Q: Before we go through the substitutions, what are the two sequences? The target is CutA, the divalent-cation tolerance protein from Parasphingorhabdus, possibly just one domain of it: MTGSLSLIYSTFGSEEEARDVAKTLLLEKLIACANHFPAILSQYEYQGKFHEDREFPVLFKTAPELVKPAGERLLGLHSFDTPAVLHWQVEASNPGYEKWLLGQLIKPPR
The binder is a nanobody of 113 residues, numbered sequentially along the chain. Its starting sequence is: QVQLQESGGGLVQAGGSLRLSCAASGNISDIFYMGWYRQAPGKEREFVAAIFRSGTILYADSVKGRFTISRDNAKNTVYLQMNSLKPEDTAVYYCASNAQTYWGQGTQVTVSS

Here is the predicted structure of the unmutated complex.
Amino acid sequence: MTGSLSLIYSTFGSEEEARDVAKTLLLEKLIACANHFPAILSQYEYQGKFHEDREFPVLFKTAPELVKPAGERLLGLHSFDTPAVLHWQVEASNPGYEKWLLGQLIKPPR
Amino acid sequence: QVQLQESGGGLVQAGGSLRLSCAASGNISDIFYMGWYRQAPGKEREFVAAIFRSGTILYADSVKGRFTISRDNAKNTVYLQMNSLKPEDTAVYYCASNAQTYWGQGTQVTVSS
Repeated sequence: MTGSLSLIYSTFGSEEEARDVAKTLLLEKLIACANHFPAILSQYEYQGKFHEDREFPVLFKTAPELVKPAGERLLGLHSFDTPAVLHWQVEASNPGYEKWLLGQLIKPPR
Repeated sequence: QVQLQESGGGLVQAGGSLRLSCAASGNISDIFYMGWYRQAPGKEREFVAAIFRSGTILYADSVKGRFTISRDNAKNTVYLQMNSLKPEDTAVYYCASNAQTYWGQGTQVTVSS
């Protein structure tokens, strides 16, 4: 098994919050990259009511061993009562990108 | 602002043990994790160990099994128990928080053969 990466997905109520949270995670070396997407329409039921909200998605990139602390930090910074913080592992097709990404984190590769 | 104060460095023979301490003061709520880095003469600073607020722990591969990081929340102090020390562990050890946002002054550890 070669080294793998992890993605974390969350959505925010504003661009300002998304940018501030991403900056904190980057500066703390819990993630190496954050991709900000245009606003989306989120539809859901919560507490018996139907909701439609604009939300701002972010895809965070990190190492599998940092998913737990990065997710916990993200939860602590997030303004929503029940934020989505989802993650999955991926393989990088570009070894140079993988090496760069892991090198930005708390525990860089050897 | 957070202030970090290291202590516990010194001279020890190979195979021996030392315990480093790092006491935090100031805006403690700013700290999400604390850890240790080290720098040997002529080498780049390298990660040693970190402990997160939740209790998650990371170790560098070179120290895993020999070093133990722990925390006393009542004293806002993090410890590094270093066992089975080797000459290659000789370095200045630095306490840091949040990926070196806050930084201690360093404490010398010298392991003689």

A: All the structures and binding outcomes discussed here are computed predictions; nothing has been measured.

Q: What does the site on the target look like?

A: It mixes greasy and charged residues. Helices supply Leu27, Glu28, Glu65, Leu66, Lys68, Pro69, Glu72 and Arg73, and loops supply Lys29, Leu30, Ile106 and Lys107. In the starting model, the binder's Phe32, Tyr33, Phe47 and Phe52 cover the greasy part, around the target's Leu30, Pro69 and Ile106. The binder's Ser54 hydrogen-bonds to the target's Glu72, and its Asp61 forms a salt bridge with the target's Lys107.

Q: Can I order Y33R plus Y59D, in CDR1 and CDR2, without worrying about losing binding?

A: No, binding likely drops sharply. Tyr33 rests against the target's Ile106 and its side chain hydrogen-bonds to the backbone of Glu28, while Tyr59 uses its own backbone to hydrogen-bond to Lys107. The variant's predicted pose is too uncertain to show what replaces these contacts. Arginine probably suits the greasy surface of Ile106 less well than an aromatic ring. The starting design remains the best design so far.

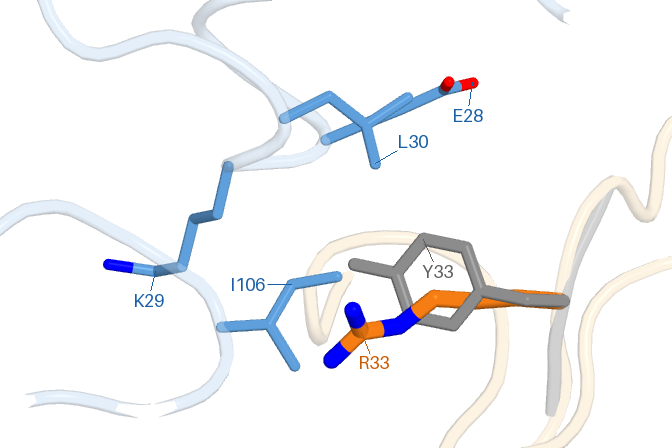
Close-up of Y33R laid onto the earlier design's pose, with the old side chain in gray, the new one in orange and the target's Glu28, Lys29, Leu30 and Ile106 in blue. Throughout, dashed lines are the polar contacts of just the one model drawn; only those that persist from model to model count as bonds in the text.

Q: Do Y33M, L58T and Y59L together improve binding, or are they a liability?

A: They're a liability, with a large predicted loss. Before the change, Leu58 sits against the target's Leu66, and Tyr33 and Tyr59 make the contacts just described. None of the three new side chains can be placed reliably. Methionine is greasy but cannot replace tyrosine's side-chain hydrogen bond, which may be part of the problem. The best design so far is unchanged.

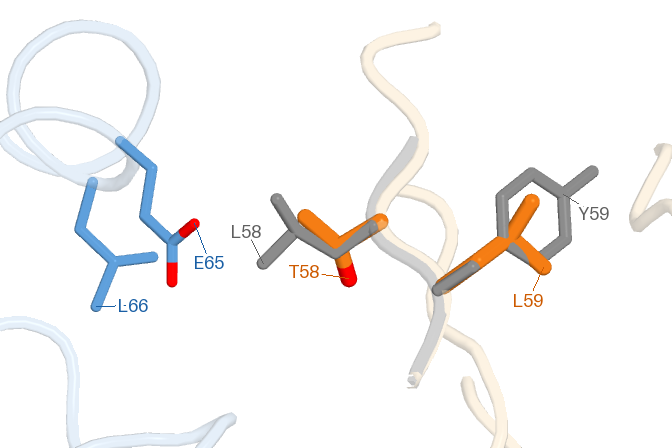
Close-up of L58T and Y59L laid onto the earlier design's pose, with the target's Glu65 and Leu66.

Q: Would the Y59H plus N98G variant, changed in CDR2 and CDR3, be preferred over the best design so far for engaging the target?

A: No, the best design so far is predicted to bind better. His59 hardly reaches Lys107 and loses the backbone hydrogen bond. Asn98 lies against the target's Glu28, whereas Gly98 has no lasting contact, plausibly because it has no side chain to offer. Tyr33's hydrogen bond to Glu28 and Ala99's contact with Lys29 disappear too. The pair is not carried forward.

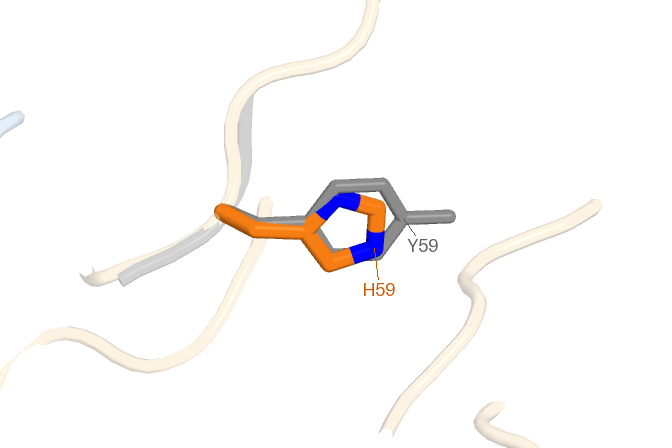
Close-up of Y59H, where no target residue is close enough to be drawn.

Q: Can I order F52V, Y59R and N98Y together without worrying about losing binding?

A: No, binding likely drops by a wide margin. Phe52, in CDR2, covers the target's Leu30, Pro69 and Ile106, and the model gives no dependable position for Val52, Arg59 or Tyr98. Valine is smaller than phenylalanine and not aromatic, so it probably covers less of that greasy patch. The three changes are not separated, and the best design so far stands.

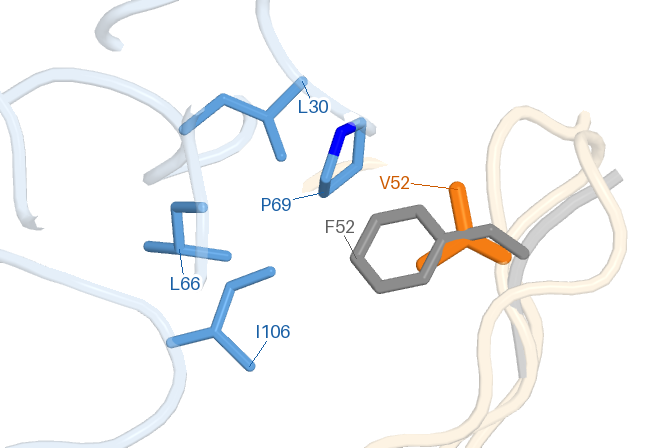
Close-up of F52V laid onto the earlier design's pose, with the target's Leu30, Leu66, Pro69 and Ile106.

Q: Does F32M plus A99G improve binding, or is it a liability?

A: It's a liability, and a large one by prediction. Phe32, in CDR1, lies against the target's Leu30, Pro69 and Arg73, while Ala99, in CDR3, touches Glu28 and Lys29. Neither replacement can be placed with confidence. Losing the aromatic ring at 32 may matter, but this pair alone cannot say which change does the damage. Neither substitution is kept.

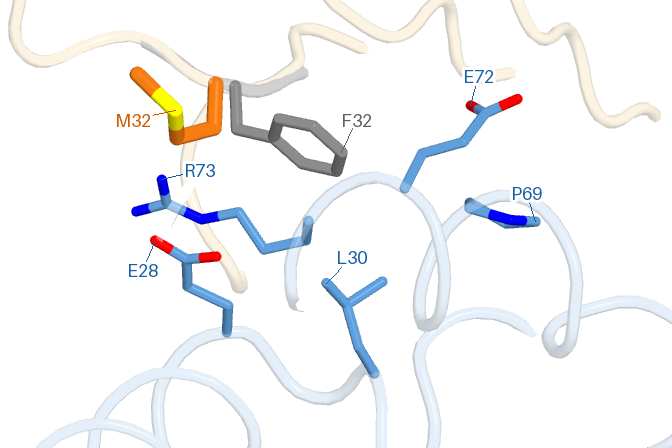
Close-up of F32M, with the target's Glu28, Leu30, Pro69, Glu72 and Arg73.

Q: Would the F32W, F52Y and S54P variant be preferred over the best design so far for engaging the target?

A: No, the best design so far is predicted to bind far better. The starting side chains at 32 and 52 cover greasy surface, and Ser54 hydrogen-bonds to the target's Glu72. The variant's pose is too doubtful to read new contacts. Tryptophan is bulkier than phenylalanine and may not fit the same space, though the other two changes could be just as responsible. All three are dropped.

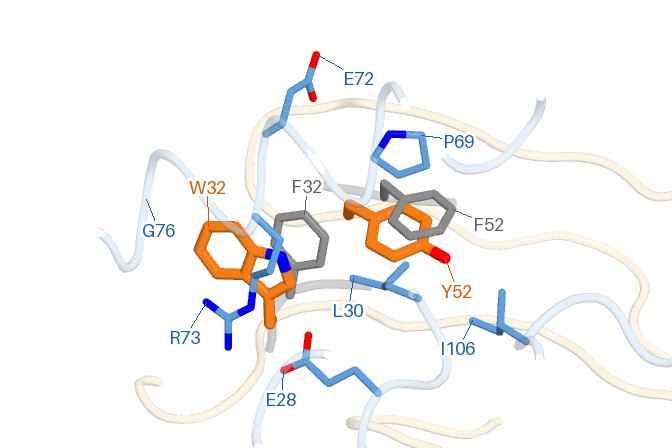
Close-up of F32W and F52Y, with the target's Glu28, Leu30, Pro69, Glu72, Arg73, Gly76 and Ile106.

Q: Can I order Y59T plus A99G without worrying about losing binding?

A: Yes, binding should improve, by a plain margin. Thr59 keeps the backbone hydrogen bond to the target's Lys107. Gly99 has only faint contact with Leu27, Glu28 and Lys29, and the binder's Lys64 now sits near Lys107, a like charge that should not help. The contacts therefore don't explain the gain. Both substitutions are carried forward, so the best design so far now has Thr59 and Gly99.

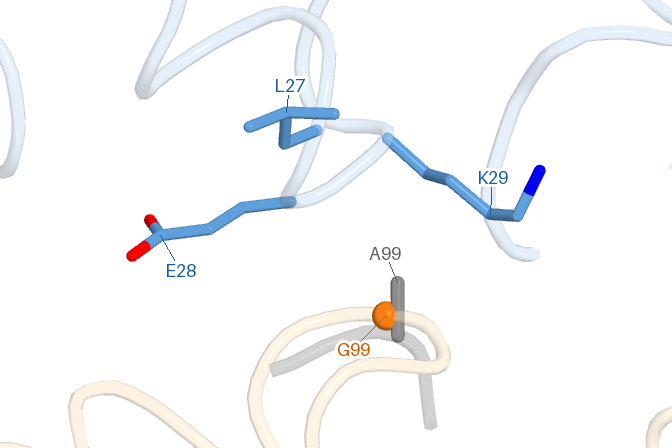
Close-up of A99G, with the target's Leu27, Glu28 and Lys29.

Q: Does D30S plus T59Y improve binding, or is it a liability?

A: Neither; it's predicted to be neutral. Asp30, in CDR1, only grazes the target's Arg73, and Ser30 has no steady contact. Tyr59 makes the same backbone hydrogen bond to Lys107 as Thr59. With so little changing at the interface, a level result is unsurprising. The best design so far keeps Asp30 and Thr59.

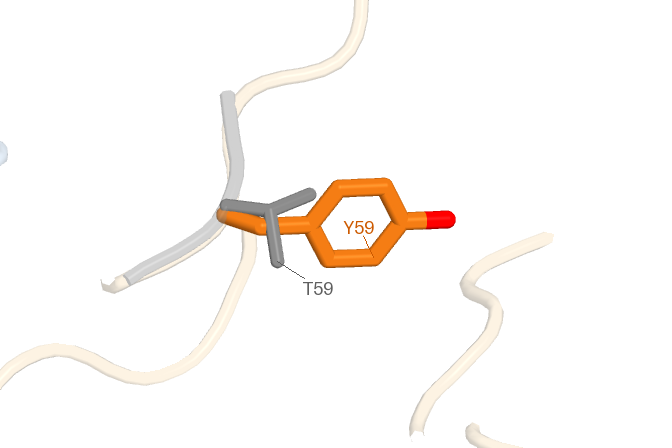
Close-up of T59Y, where no target residue is close enough to be drawn.

Q: Would the N98D plus T101K variant, with both changes in CDR3, be preferred over the best design so far for engaging the target?

A: No; neither is predicted to bind better. Asp98 brings a negative charge close to the target's negative Glu28, where Asn98 made a neutral contact. Thr101 has only a slight touch on Leu27, which Lys101 loses. Like charges should repel, yet the prediction shows no clear cost in this pairing. The best design so far is unchanged.

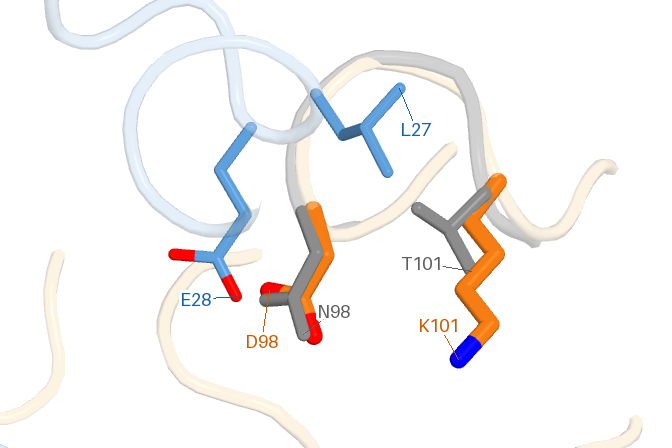
Close-up of N98D and T101K, with the target's Leu27 and Glu28.

Q: Can I order M34I, S54L and T59Y together without worrying about losing binding?

A: Yes, binding should improve, and by a large margin. Leu54 swaps serine's hydrogen bond to the target's Glu72 for direct side-chain contact with the same residue. Residue 34 touches nothing on the target before or after, and Tyr59 keeps the backbone bond to Lys107. Thr56 gains contact with Pro69, and Lys64 no longer crowds Lys107. Leucine's larger greasy surface may help, but the trio is not separated. All three are carried forward, alongside Gly99.

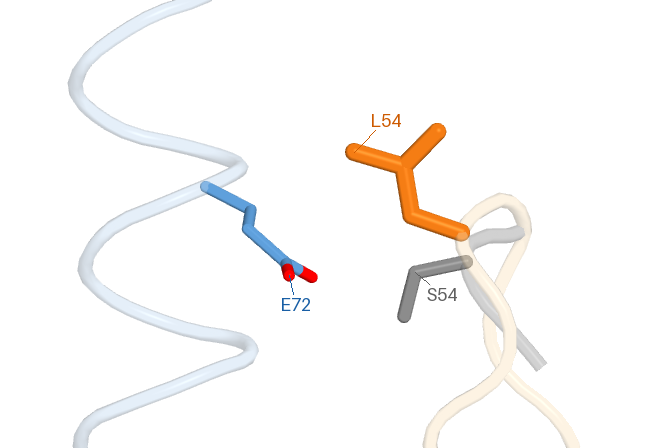
Close-up of S54L, with the target's Glu72.

Q: Do Y33Q, L58I and Y59R together improve binding, or are they a liability?

A: They're a liability, with a large predicted loss. Tyr33 holds Glu28 and Ile106, while Leu58 has only light contact with Glu65, Leu66 and Ile106. No new side chain has a trustworthy position. Arg59 would add positive charge near the target's positive Lys107, a likely but unproven contributor. The best design so far stands.

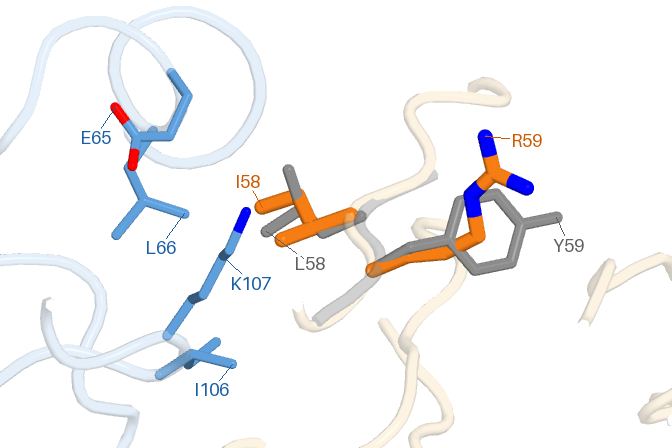
Close-up of L58I and Y59R, with the target's Glu65, Leu66, Ile106 and Lys107.

Q: Would the I57T plus Q100E variant be preferred over the best design so far for engaging the target?

A: No; neither is predicted to bind better. Residues 57, in CDR2, and 100, in CDR3, have no steady target contact in either version, which fits a level result. Nearby, Leu58 gains contact with Lys107 while Thr56 loses Pro69. Neither substitution is carried forward.

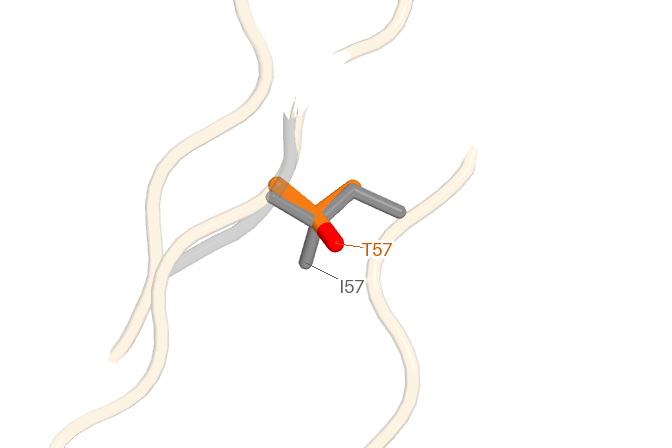
Close-up of I57T, where no target residue is close enough to be drawn.

Q: Can I order R53K plus Y59D, both in CDR2, without worrying about losing binding?

A: Yes, binding should hold steady. Arg53 sits near the target's Arg73, a pairing of like charges, and Lys53 makes no steady contact. Asp59 keeps the backbone hydrogen bond to Lys107, so the main contact here survives, which probably explains the level outcome. With no predicted gain, the best design so far keeps Arg53 and Tyr59.

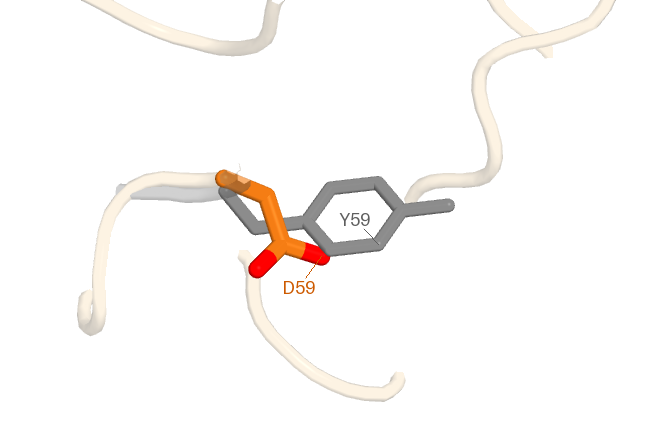
Close-up of Y59D, where no target residue is close enough to be drawn.

Q: Does Y33F plus L54S improve binding, or is it a liability?

A: It's a liability, with a plain predicted loss. Phe33 still touches Glu28 and Ile106 but has no hydroxyl, so the hydrogen bond to Glu28's backbone is gone. Ser54 hydrogen-bonds to Glu72 in place of leucine's contact, and Thr56 loses Pro69. Either substitution could be costly, and this round cannot divide the blame. The best design so far keeps Tyr33 and Leu54.

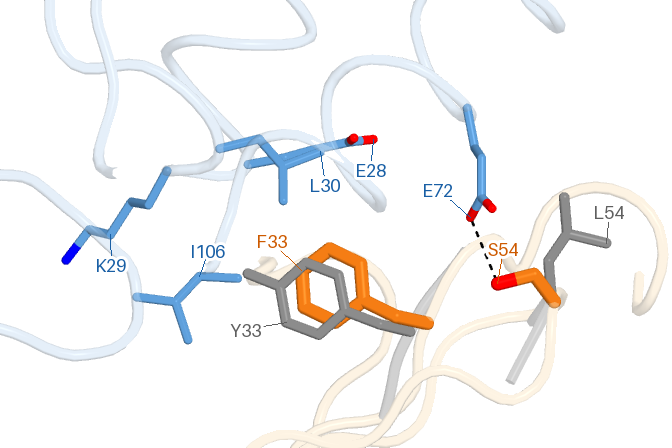
Close-up of Y33F and L54S, with the target's Glu28, Lys29, Leu30, Glu72 and Ile106.

Q: Would the Y33L, T56L and N98K variant be preferred over the best design so far for engaging the target?

A: No, the best design so far is predicted to bind far better. Tyr33 and Asn98 both contact Glu28, and Thr56 touches Pro69, but the variant's pose is too unsure to show their replacements. Leucine at 33 has neither the aromatic ring nor the hydroxyl, a plausible reason for some of the loss. None of the three is kept.

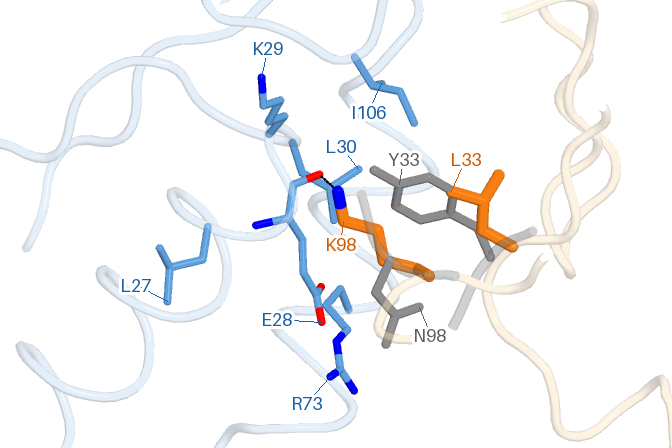
Close-up of N98K and Y33L, with the target's Leu27, Glu28, Lys29, Leu30, Arg73 and Ile106.

Q: Can I order F32Y, L58A and Y59H together without worrying about losing binding?

A: No, binding likely drops sharply. Tyr32 keeps contact with Leu30, Pro69 and Arg73 and even gains a hydrogen bond to Pro69's backbone, though it loses Glu72. Ala58 and His59 have no steady target contact, so the backbone bond to Lys107 is lost. Alanine's small side chain probably reaches too little, but the three effects remain mixed. The best design so far is unchanged.

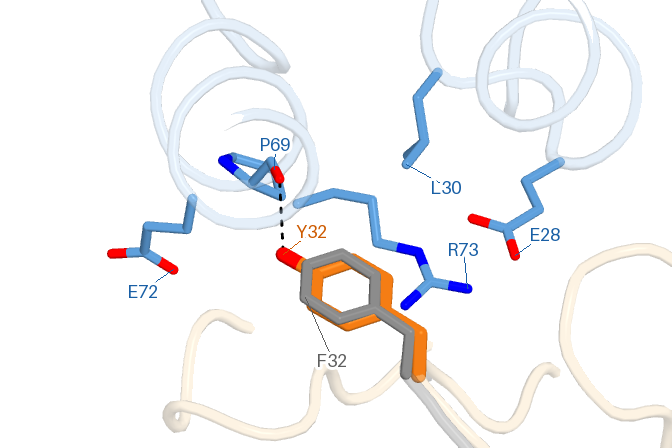
Close-up of F32Y, with the target's Glu28, Leu30, Pro69, Glu72 and Arg73.

Q: Do D30S, I57T and N98D together improve binding, or are they a liability?

A: They're a liability, with a plain predicted loss. Asp98 still touches Glu28 but sets negative charge against negative charge, a likely cost. Ser30 only skims Arg73, and Thr57 touches nothing. Lys64 moves close to the like-charged Lys107, and Thr56 loses Pro69, while Leu58 gains Lys107. The N98D result is less favorable than in its earlier pairing, so its effect may depend on its company. None is carried forward.

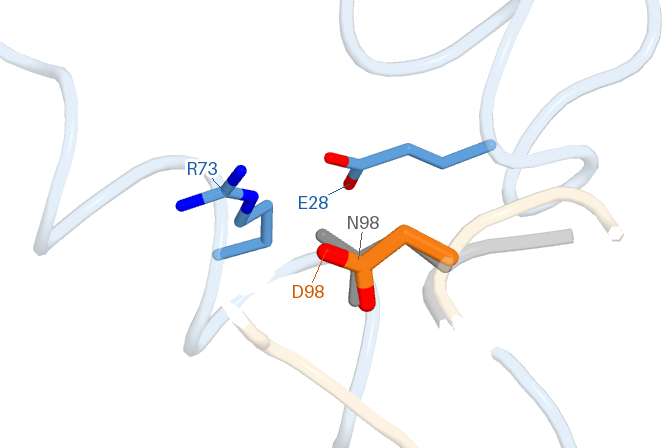
Close-up of N98D, with the target's Glu28 and Arg73.

Q: So which design is the overall best, and how does it differ from the start?

A: It is the starting nanobody with M34I, S54L and A99G, and it is predicted to bind far better than the start. Position 59 is back to its original tyrosine. The sequence is: QVQLQESGGGLVQAGGSLRLSCAASGNISDIFYIGWYRQAPGKEREFVAAIFRLGTILYADSVKGRFTISRDNAKNTVYLQMNSLKPEDTAVYYCASNGQTYWGQGTQVTVSS

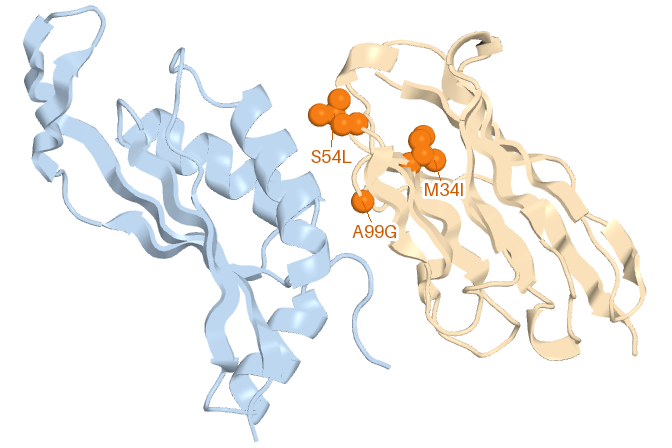
The whole final complex, with the target in pale blue, the binder in pale orange and the side chains that differ from the start as orange spheres.

Q: What does this target want from a binder?

A: The predictions favor aromatic side chains over its greasy patch. Keep phenylalanine at 32 and 52: every replacement tried there comes with a large predicted loss, though always alongside other changes. Phe47 also covers Ile106 and Lys107, but it is never varied. At 33, tyrosine supplies both a ring and a hydrogen bond to Glu28's backbone, and all five alternatives sit in losing combinations.

At 54, leucine against Glu72 looks better than serine, although no round isolates it. At 59, the binder's backbone bond to Lys107 seems to matter more than the side chain: tyrosine, threonine and aspartate can all keep it. Avoid histidine, which loses it both times, and be wary of arginine, which appears only in large losses. Keep Asp61, whose negative charge pairs with Lys107, though it too is untested.

At 98, a neutral asparagine suits Glu28. Aspartate is level once and worse once, while glycine, tyrosine and lysine appear only in losing sets. Keep leucine at 58 as a precaution, since its replacements are never tested alone. Glycine at 99 is acceptable in the right company. Positions with little or no target contact, such as 30, 57, 100 and 101, offer freedom but no predicted gain.